Target, 7,8-dihydroneopterin aldolase from an Acidobacteriota bacterium: MTDRIIVSGIRFHARHGATRLEREIGVRYFVSVEMEKDLHTSMASDSLEDTVDYAKVHQVVLEVARSEPFYLLETLAGEVAGRLLANFPILAVHVEIRKETPVLDGIVDWVGVKIERRQGDKIPLRGEPS
Starting binder, a nanobody numbered sequentially along its chain: QVQLQESGGGLVQAGGSLRLSCTYSGQIYSIYAMGWFRQAPGKERETVATITGYYGNAQYADAVKGRFTISRDNAKDTVYLEMNSLKPEDTAVYYCASASGLRGRGEYDNWGQGTQVTVSS

In silico complex, binder last:
Amino acid sequence: MTDRIIVSGIRFHARHGATRLEREIGVRYFVSVEMEKDLHTSMASDSLEDTVDYAKVHQVVLEVARSEPFYLLETLAGEVAGRLLANFPILAVHVEIRKETPVLDGIVDWVGVKIERRQGDKIPLRGEPS
Amino acid sequence: QVQLQESGGGLVQAGGSLRLSCTYSGQIYSIYAMGWFRQAPGKERETVATITGYYGNAQYADAVKGRFTISRDNAKDTVYLEMNSLKPEDTAVYYCASASGLRGRGEYDNWGQGTQVTVSS
């Protein structure tokens, strides 16, 4: 059991994707994040200092989305998850990303990924002790 | 962009202790990871310690394990390096750095100016 803070359905137009056309014209994206955090303290205090400010979470998602292009949805989702885990007092984050109207042979509503990352998940960085 | 400022360096006797501080500002939510690095005269810069995650998952170079502790204080936007049992070979300029992304490049892309630590025998 874990309480969650949710920012659902962040929509934006961005130039991500493995095809050149997607990166030149852009496509529409849908992003939802759910963050696991014990909300007991903030439920009692009613203080923004004791919770996660979802306005800042929304800002972080848009900053990542408007950064340098990502080829893969899971890379974009991983960047969002990593930024949230590094900057907010959460135990875990669930990220769903959908690419609307994808470039496929045929018609689908969207393609997407869902990922989960937890505090303490290791991702190698250049320059880390080996 | 993220701005980093180190402080706390100085001259200390072998066996002594120092605490370095690195205050970060600017686009702080772009930070994925932070670290301390050092460069002695005539040597290449080397990793000392890194820290990831809001609650601080730390990693250390073998030469400093058990003597140095990296930590972060999110309320003060500051990362610390507690250095104990200092040795003359720890003498170096110590740099704070931050990494902004996870893509296969994973590089520390923002650097402070450095702070001198000198350990006398």

Every structure and every binding outcome below comes out of a computer model; none has been measured.

**Trial 1: Y54L**

Problem: Y54 sits in CDR2, the binder's second recognition loop. Does the mutation Y54L make the binder stick better to the target?

Solution: No, it is predicted to bind far worse, and the starting design remains the running best. Y54 lies against the target's N87, F88 and P89, while its backbone hydrogen-bonds to L85 and Q119. With L54 the model finds no placement it trusts, so there are no new contacts to compare. A likely reason is that leucine is greasy but lacks the flat aromatic ring that Y54 lays on this patch.

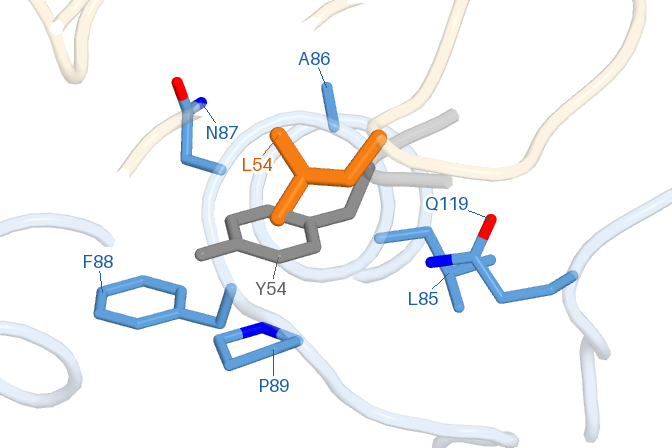
Close-up of Y54L, with the old side chain in gray, the new one in orange and the target's L85, A86, N87, F88, P89 and Q119 in blue. Here and below, any dashes link polar atoms that lie close in one sampled model; the description keeps to bonds found in a majority of the models.

**Trial 2: Y29F/Y54F**

Problem: Two tyrosines, Y29 in CDR1 and Y54 in CDR2, each become phenylalanine. Does Y29F/Y54F weaken or strengthen predicted binding to the target?

Solution: It weakens it, by a large predicted margin, and the running best is unchanged. Y29 rests on the target's K56, V60, N87 and F88, and Y54 covers N87, F88 and P89. Both rings survive the change; only the hydroxyls go. The model gives no reliable pose for the pair, which suggests that at least one hydroxyl matters, but this trial cannot say which.

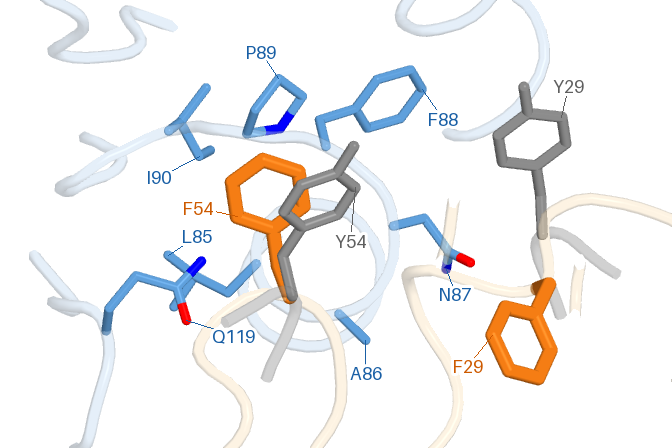
Close-up of Y29F and Y54F, laid onto the earlier design's pose, with the target's L85, A86, N87, F88, P89, I90 and Q119.

**Trial 3: G53A/Y54S**

Problem: Both mutations fall in CDR2, side by side. For binding to the target, is the G53A/Y54S variant an upgrade or a downgrade?

Solution: A downgrade, and a large one by prediction; the running best stands. G53 only grazes the target's L85, A86 and Q119, whereas Y54 covers N87, F88 and P89. The variant has no dependable modelled pose. Serine is small and polar, so it probably cannot replace the tyrosine's broad ring, though G53A may contribute too.

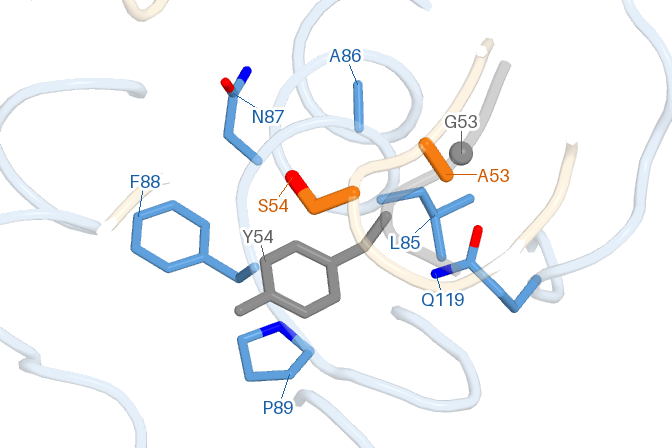
Close-up of G53A and Y54S, with the target's L85, A86, N87, F88, P89 and Q119.

**Trial 4: Y29V/G106D**

Problem: Y29 is in CDR1 and G106 in CDR3, the third loop. Explain how Y29V/G106D changes binding to the target.

Solution: It erodes predicted binding, and the running best is kept. V29 still meets the target's V60 and keeps a backbone hydrogen bond to N87, adding one to R83, but it loses K56 and F88. At position 106, the backbone pairing with the target's R126 disappears. Valine is probably too small to fill the tyrosine's place, but the loss at 106 is an equally open explanation.

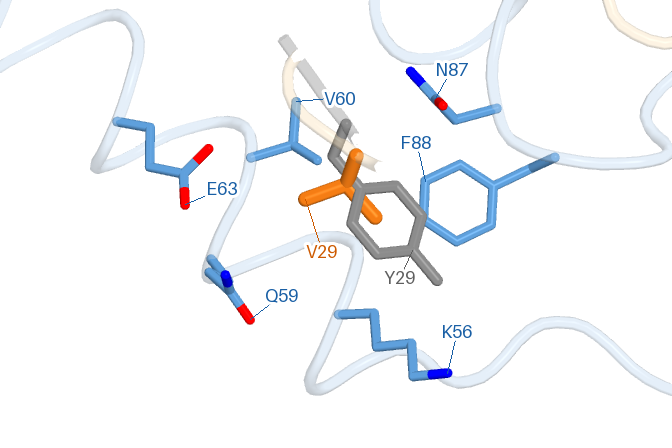
Close-up of Y29V, with the target's K56, Q59, V60, E63, N87 and F88.

**Trial 5: Y55I**

Problem: Y55 is the CDR2 neighbour of Y54. Does Y55I sacrifice binding strength?

Solution: Yes, the model expects strength to be sacrificed, so the running best stays put. Y55 touches the target's P89 and Q119, and its side chain hydrogen-bonds to the backbone of P89. I55 keeps only Q119. Isoleucine has neither a ring nor a polar group, which plausibly accounts for losing P89.

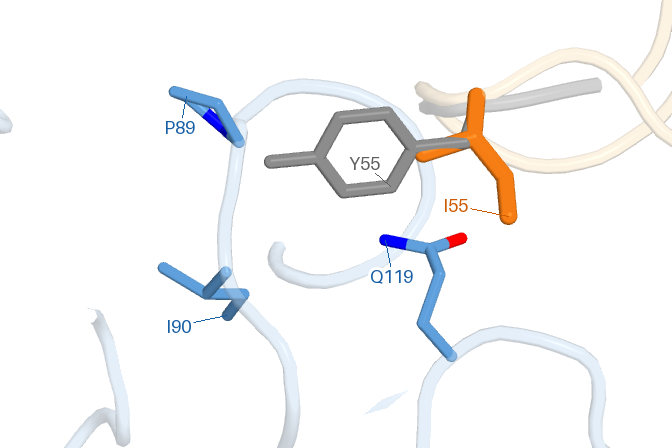
Close-up of Y55I, with the target's P89, I90 and Q119.

**Trial 6: I28N/Y55G**

Problem: I28 is in CDR1 and Y55 in CDR2. Does I28N/Y55G leave binding intact?

Solution: No, it impairs predicted binding severely, and the running best does not change. I28 has only a glancing contact with the target's N87, while Y55 holds P89 and Q119. The model offers no trustworthy pose for the variant. Glycine has no side chain to put against P89, which is a probable cause, although I28N cannot be cleared.

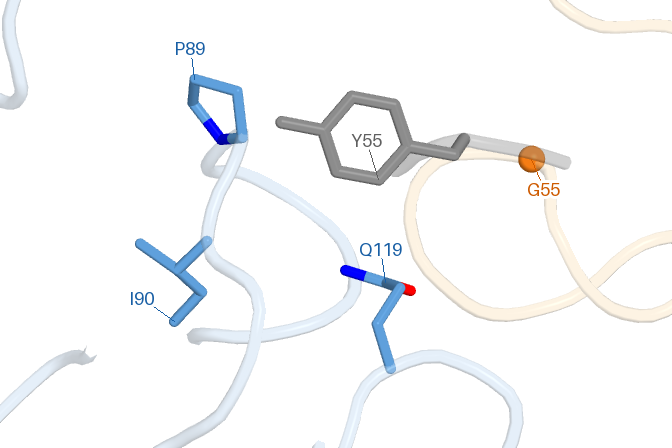
Close-up of Y55G, with the target's P89, I90 and Q119.

**Trial 7: I28V/Y55N**

Problem: The same two positions change again, this time to valine and asparagine. Does I28V/Y55N make the binder stick better to the target?

Solution: No, binding is predicted to get worse, and the running best holds. V28 grazes the target's N87 just as I28 does. N55 keeps Q119 but loses P89, including the hydrogen bond to its backbone. Elsewhere, the binder's R103 loses its salt bridge with the target's E68. Asparagine is polar but small and has no ring, so it seems a poor substitute for tyrosine here.

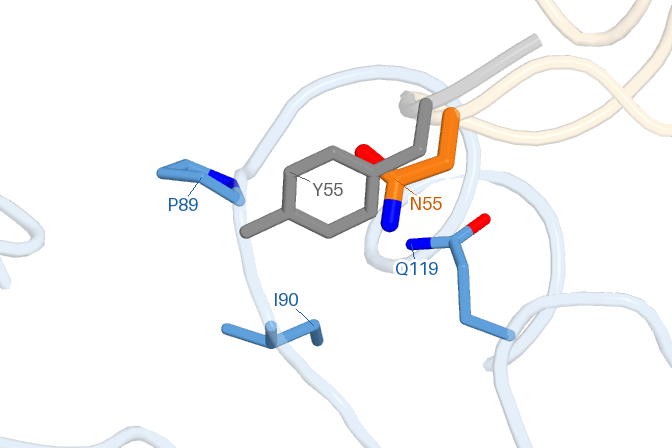
Close-up of Y55N, with the target's P89, I90 and Q119.

**Trial 8: I31F/Y32V**

Problem: These neighbours sit in CDR1. Does I31F/Y32V weaken or strengthen binding to the target?

Solution: It strengthens it, according to the model, and both mutations are carried forward in a new running best. F31 keeps the backbone hydrogen bond to the target's N87 that I31 makes. V32 stays on G82 and picks up R83, but gives up the I123 and L125 contacts of Y32. Other binder residues compensate: T52 now reaches I123, Q59 reaches P129, and the backbone of R103 bonds to E79. Perhaps the smaller valine lets its surroundings settle closer, but the pair alone does not show which mutation helps.

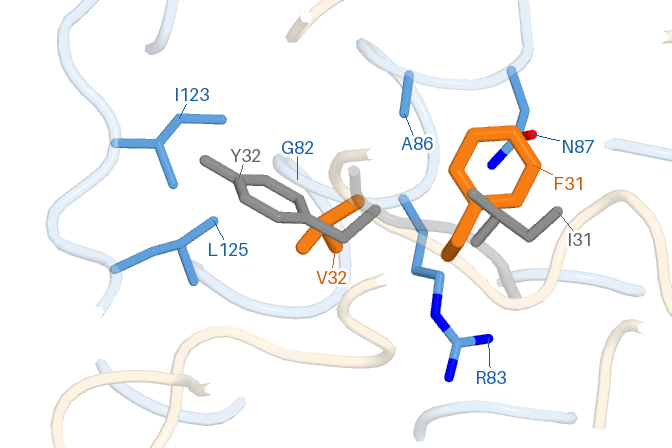
Close-up of I31F and Y32V, with the target's G82, R83, A86, N87, I123 and L125.

**Trial 9: F31I**

Problem: Position 31 returns to isoleucine while V32 stays. For binding to the target, is the F31I variant an upgrade or a downgrade?

Solution: Neither; the model calls it a sideways move, and the running best keeps F31. The backbone hydrogen bond to the target's N87 is the same with either side chain. Some contacts of R103 and Y108 in CDR3 drop out without a clear predicted cost. Since the design holds its level without F31, most of the previous gain probably comes from Y32V.

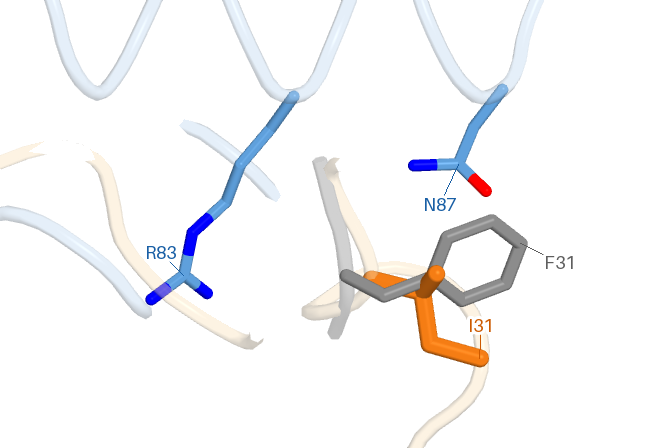
Close-up of F31I, with the target's R83 and N87.

**Trial 10: S30G/L102Y**

Problem: S30 is in CDR1 and L102 in CDR3. Explain how S30G/L102Y changes binding to the target.

Solution: It leaves predicted binding about as it was, and the running best is retained. G30 skims the target's R83 as S30 does. Y102 keeps the backbone hydrogen bond to E79 and the contacts with I123 and L125, and adds G82. Meanwhile T52 loses I123. Leucine and tyrosine can both offer a sizeable nonpolar surface, which may be why the swap is tolerated.

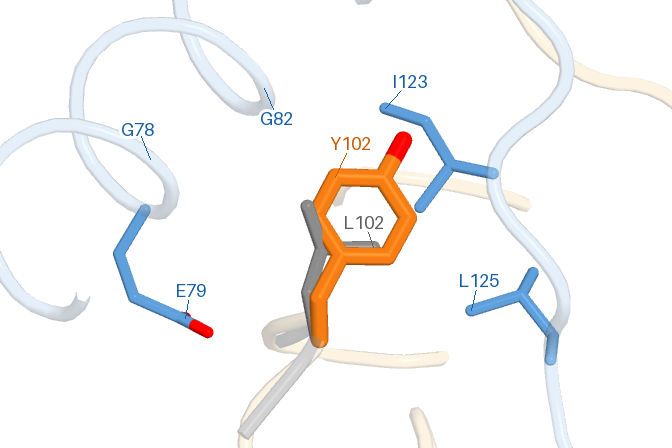
Close-up of L102Y, with the target's G78, E79, G82, I123 and L125.

**Trial 11: Y29L**

Problem: CDR1's Y29 now changes alone, to leucine. Does Y29L sacrifice binding strength?

Solution: Yes, the predicted strength drops, and the running best keeps Y29. In the running best, Y29 also hydrogen-bonds to the target's K56 through its side chain. L29 still covers V60, N87 and F88, but loses K56 and the backbone hydrogen bond to N87. Leucine has no polar group to offer K56, a likely part of the cost.

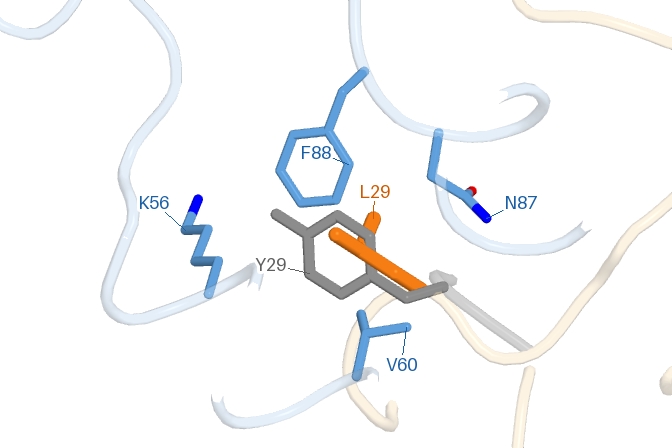
Close-up of Y29L, with the target's K56, V60, N87 and F88.

**Trial 12: G53E/G106A**

Problem: One glycine in CDR2 and one in CDR3 are replaced. Does G53E/G106A leave binding intact?

Solution: No, it impairs it badly in the model's view, and the running best survives. E53 actually gains contacts, touching the target's Q119 and hydrogen-bonding to the backbone of G120. But neighbouring Y54 loses its backbone bond to Q119, and A106 loses the backbone pairing with R126. The bulkier, charged glutamate may disturb CDR2, yet the two mutations cannot be separated here.

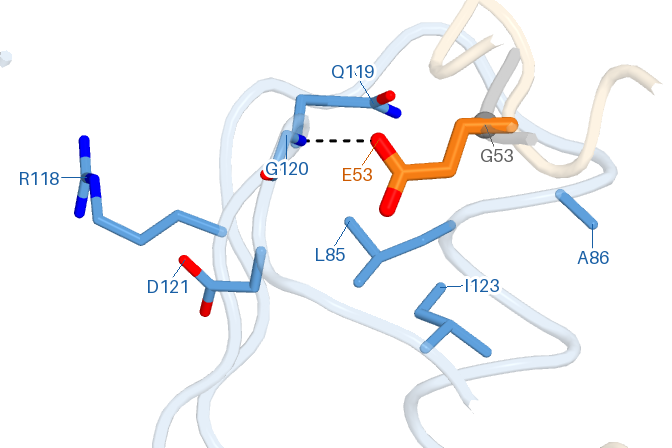
Close-up of G53E, with the target's L85, A86, R118, Q119, G120, D121 and I123.

**Trial 13: A99V**

Problem: A99 sits in CDR3. Does A99V make the binder stick better to the target?

Solution: Yes, it improves predicted binding, and V99 enters the new running best. Both alanine and valine rest on the target's L125, and valine simply brings more nonpolar surface to it, a plausible source of the gain. A33 also comes to touch L125, and the backbone of D62 pairs with S130. T47 and Y108 each give up a contact, with G127 and L125 respectively.

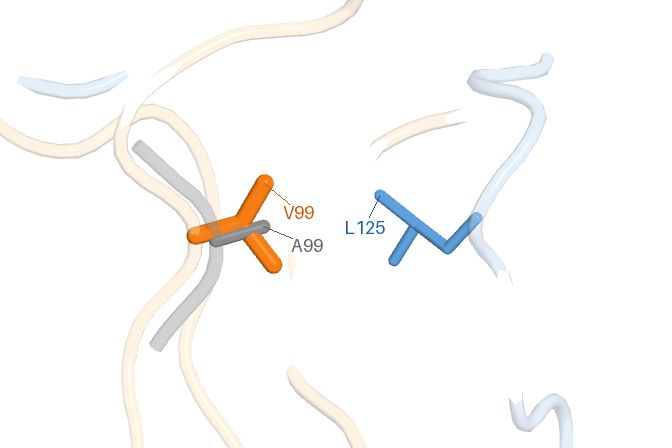
Close-up of A99V, with the target's L125.

**Trial 14: Y54F**

Problem: Y54 in CDR2 loses only its hydroxyl. Does Y54F weaken or strengthen binding to the target?

Solution: Neither; predicted binding is steady, and the running best keeps Y54. F54 retains every listed contact: A86, N87, F88 and P89 against the ring, and backbone bonds to L85 and Q119. The aromatic ring, rather than the hydroxyl, appears to be what counts here.

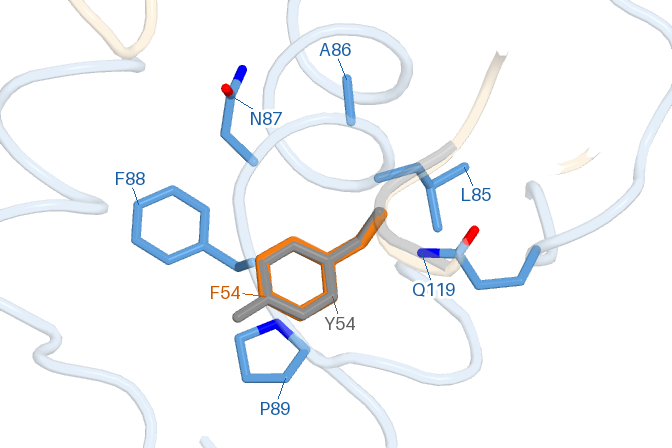
Close-up of Y54F, with the target's L85, A86, N87, F88, P89 and Q119.

**Trial 15: S100F**

Problem: S100 neighbours V99 in CDR3. For binding to the target, is the S100F variant an upgrade or a downgrade?

Solution: A downgrade, the model predicts, and the running best keeps S100. The backbone of S100 hydrogen-bonds to the target's R83. F100 loses that bond and merely brushes E79 and R83. R103 gains contacts with S67 and E68 but gives up T75 and E79. The large ring probably does not fit where a small serine does.

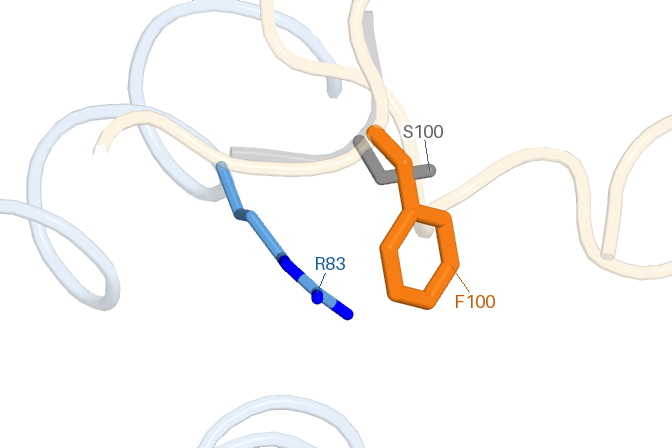
Close-up of S100F, with the target's R83.

**Trial 16: Y29F**

Problem: Y29 in CDR1 loses only its hydroxyl. Explain how Y29F changes binding to the target.

Solution: It erodes predicted binding heavily, and the running best is unchanged. Y29 touches K56, V60, N87 and F88, and its side chain hydrogen-bonds to K56. Phenylalanine keeps the ring but cannot make that bond, and the model finds no pose it trusts. The hydroxyl therefore seems to matter at 29, which also offers a likely explanation for the failure of Y29F/Y54F.

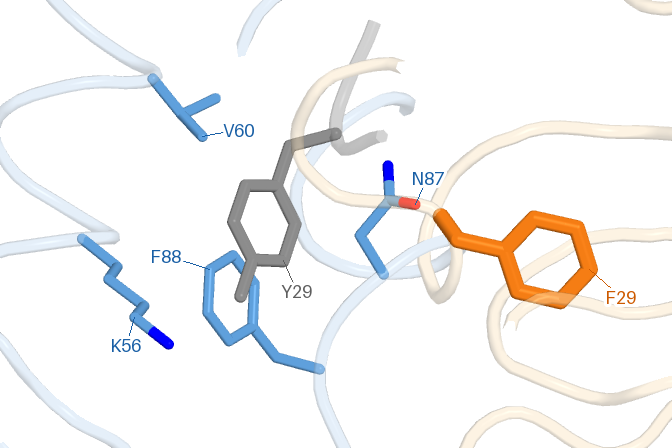
Close-up of Y29F, laid onto the earlier design's pose, with the target's K56, V60, N87 and F88.

**What the target wants**

The overall best is the design from trial 13, the start plus I31F/Y32V/A99V, predicted to bind far better than the start: QVQLQESGGGLVQAGGSLRLSCTYSGQIYSFVAMGWFRQAPGKERETVATITGYYGNAQYADAVKGRFTISRDNAKDTVYLEMNSLKPEDTAVYYCASVSGLRGRGEYDNWGQGTQVTVSS

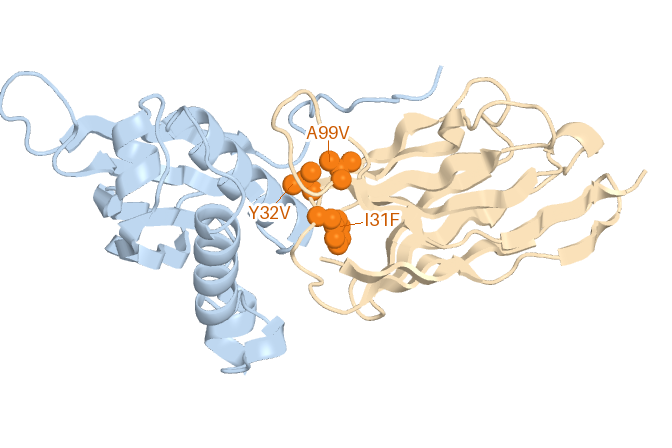
The whole final complex, with the target in pale blue, the binder in pale orange and the side chains that differ from the start as orange spheres.

The predictions favor a tyrosine at 29, with both its ring and its hydroxyl, facing the target's K56, V60, N87 and F88. Phenylalanine and leucine each fail there alone, and valine fails alongside G106D. At 54 they favor an aromatic ring over N87, F88 and P89: phenylalanine matches tyrosine in the improved design, while leucine fails in the starting one. At 55, tyrosine is the safest choice against P89 and Q119; isoleucine fails alone, and glycine and asparagine fail in pairs.

Near L125, a compact nonpolar side chain suits position 99, where valine beats alanine. Valine also looks good at 32, beside G82 and R83. Position 31 accepts isoleucine or phenylalanine, since its backbone makes the contact, and 102 seems to accept leucine or tyrosine.

What to avoid is bulk at 100, where serine's backbone meets R83. Replacing G53 or G106 is also risky: every variant that does so fares worse, but always with a second mutation, so the blame stays unsettled.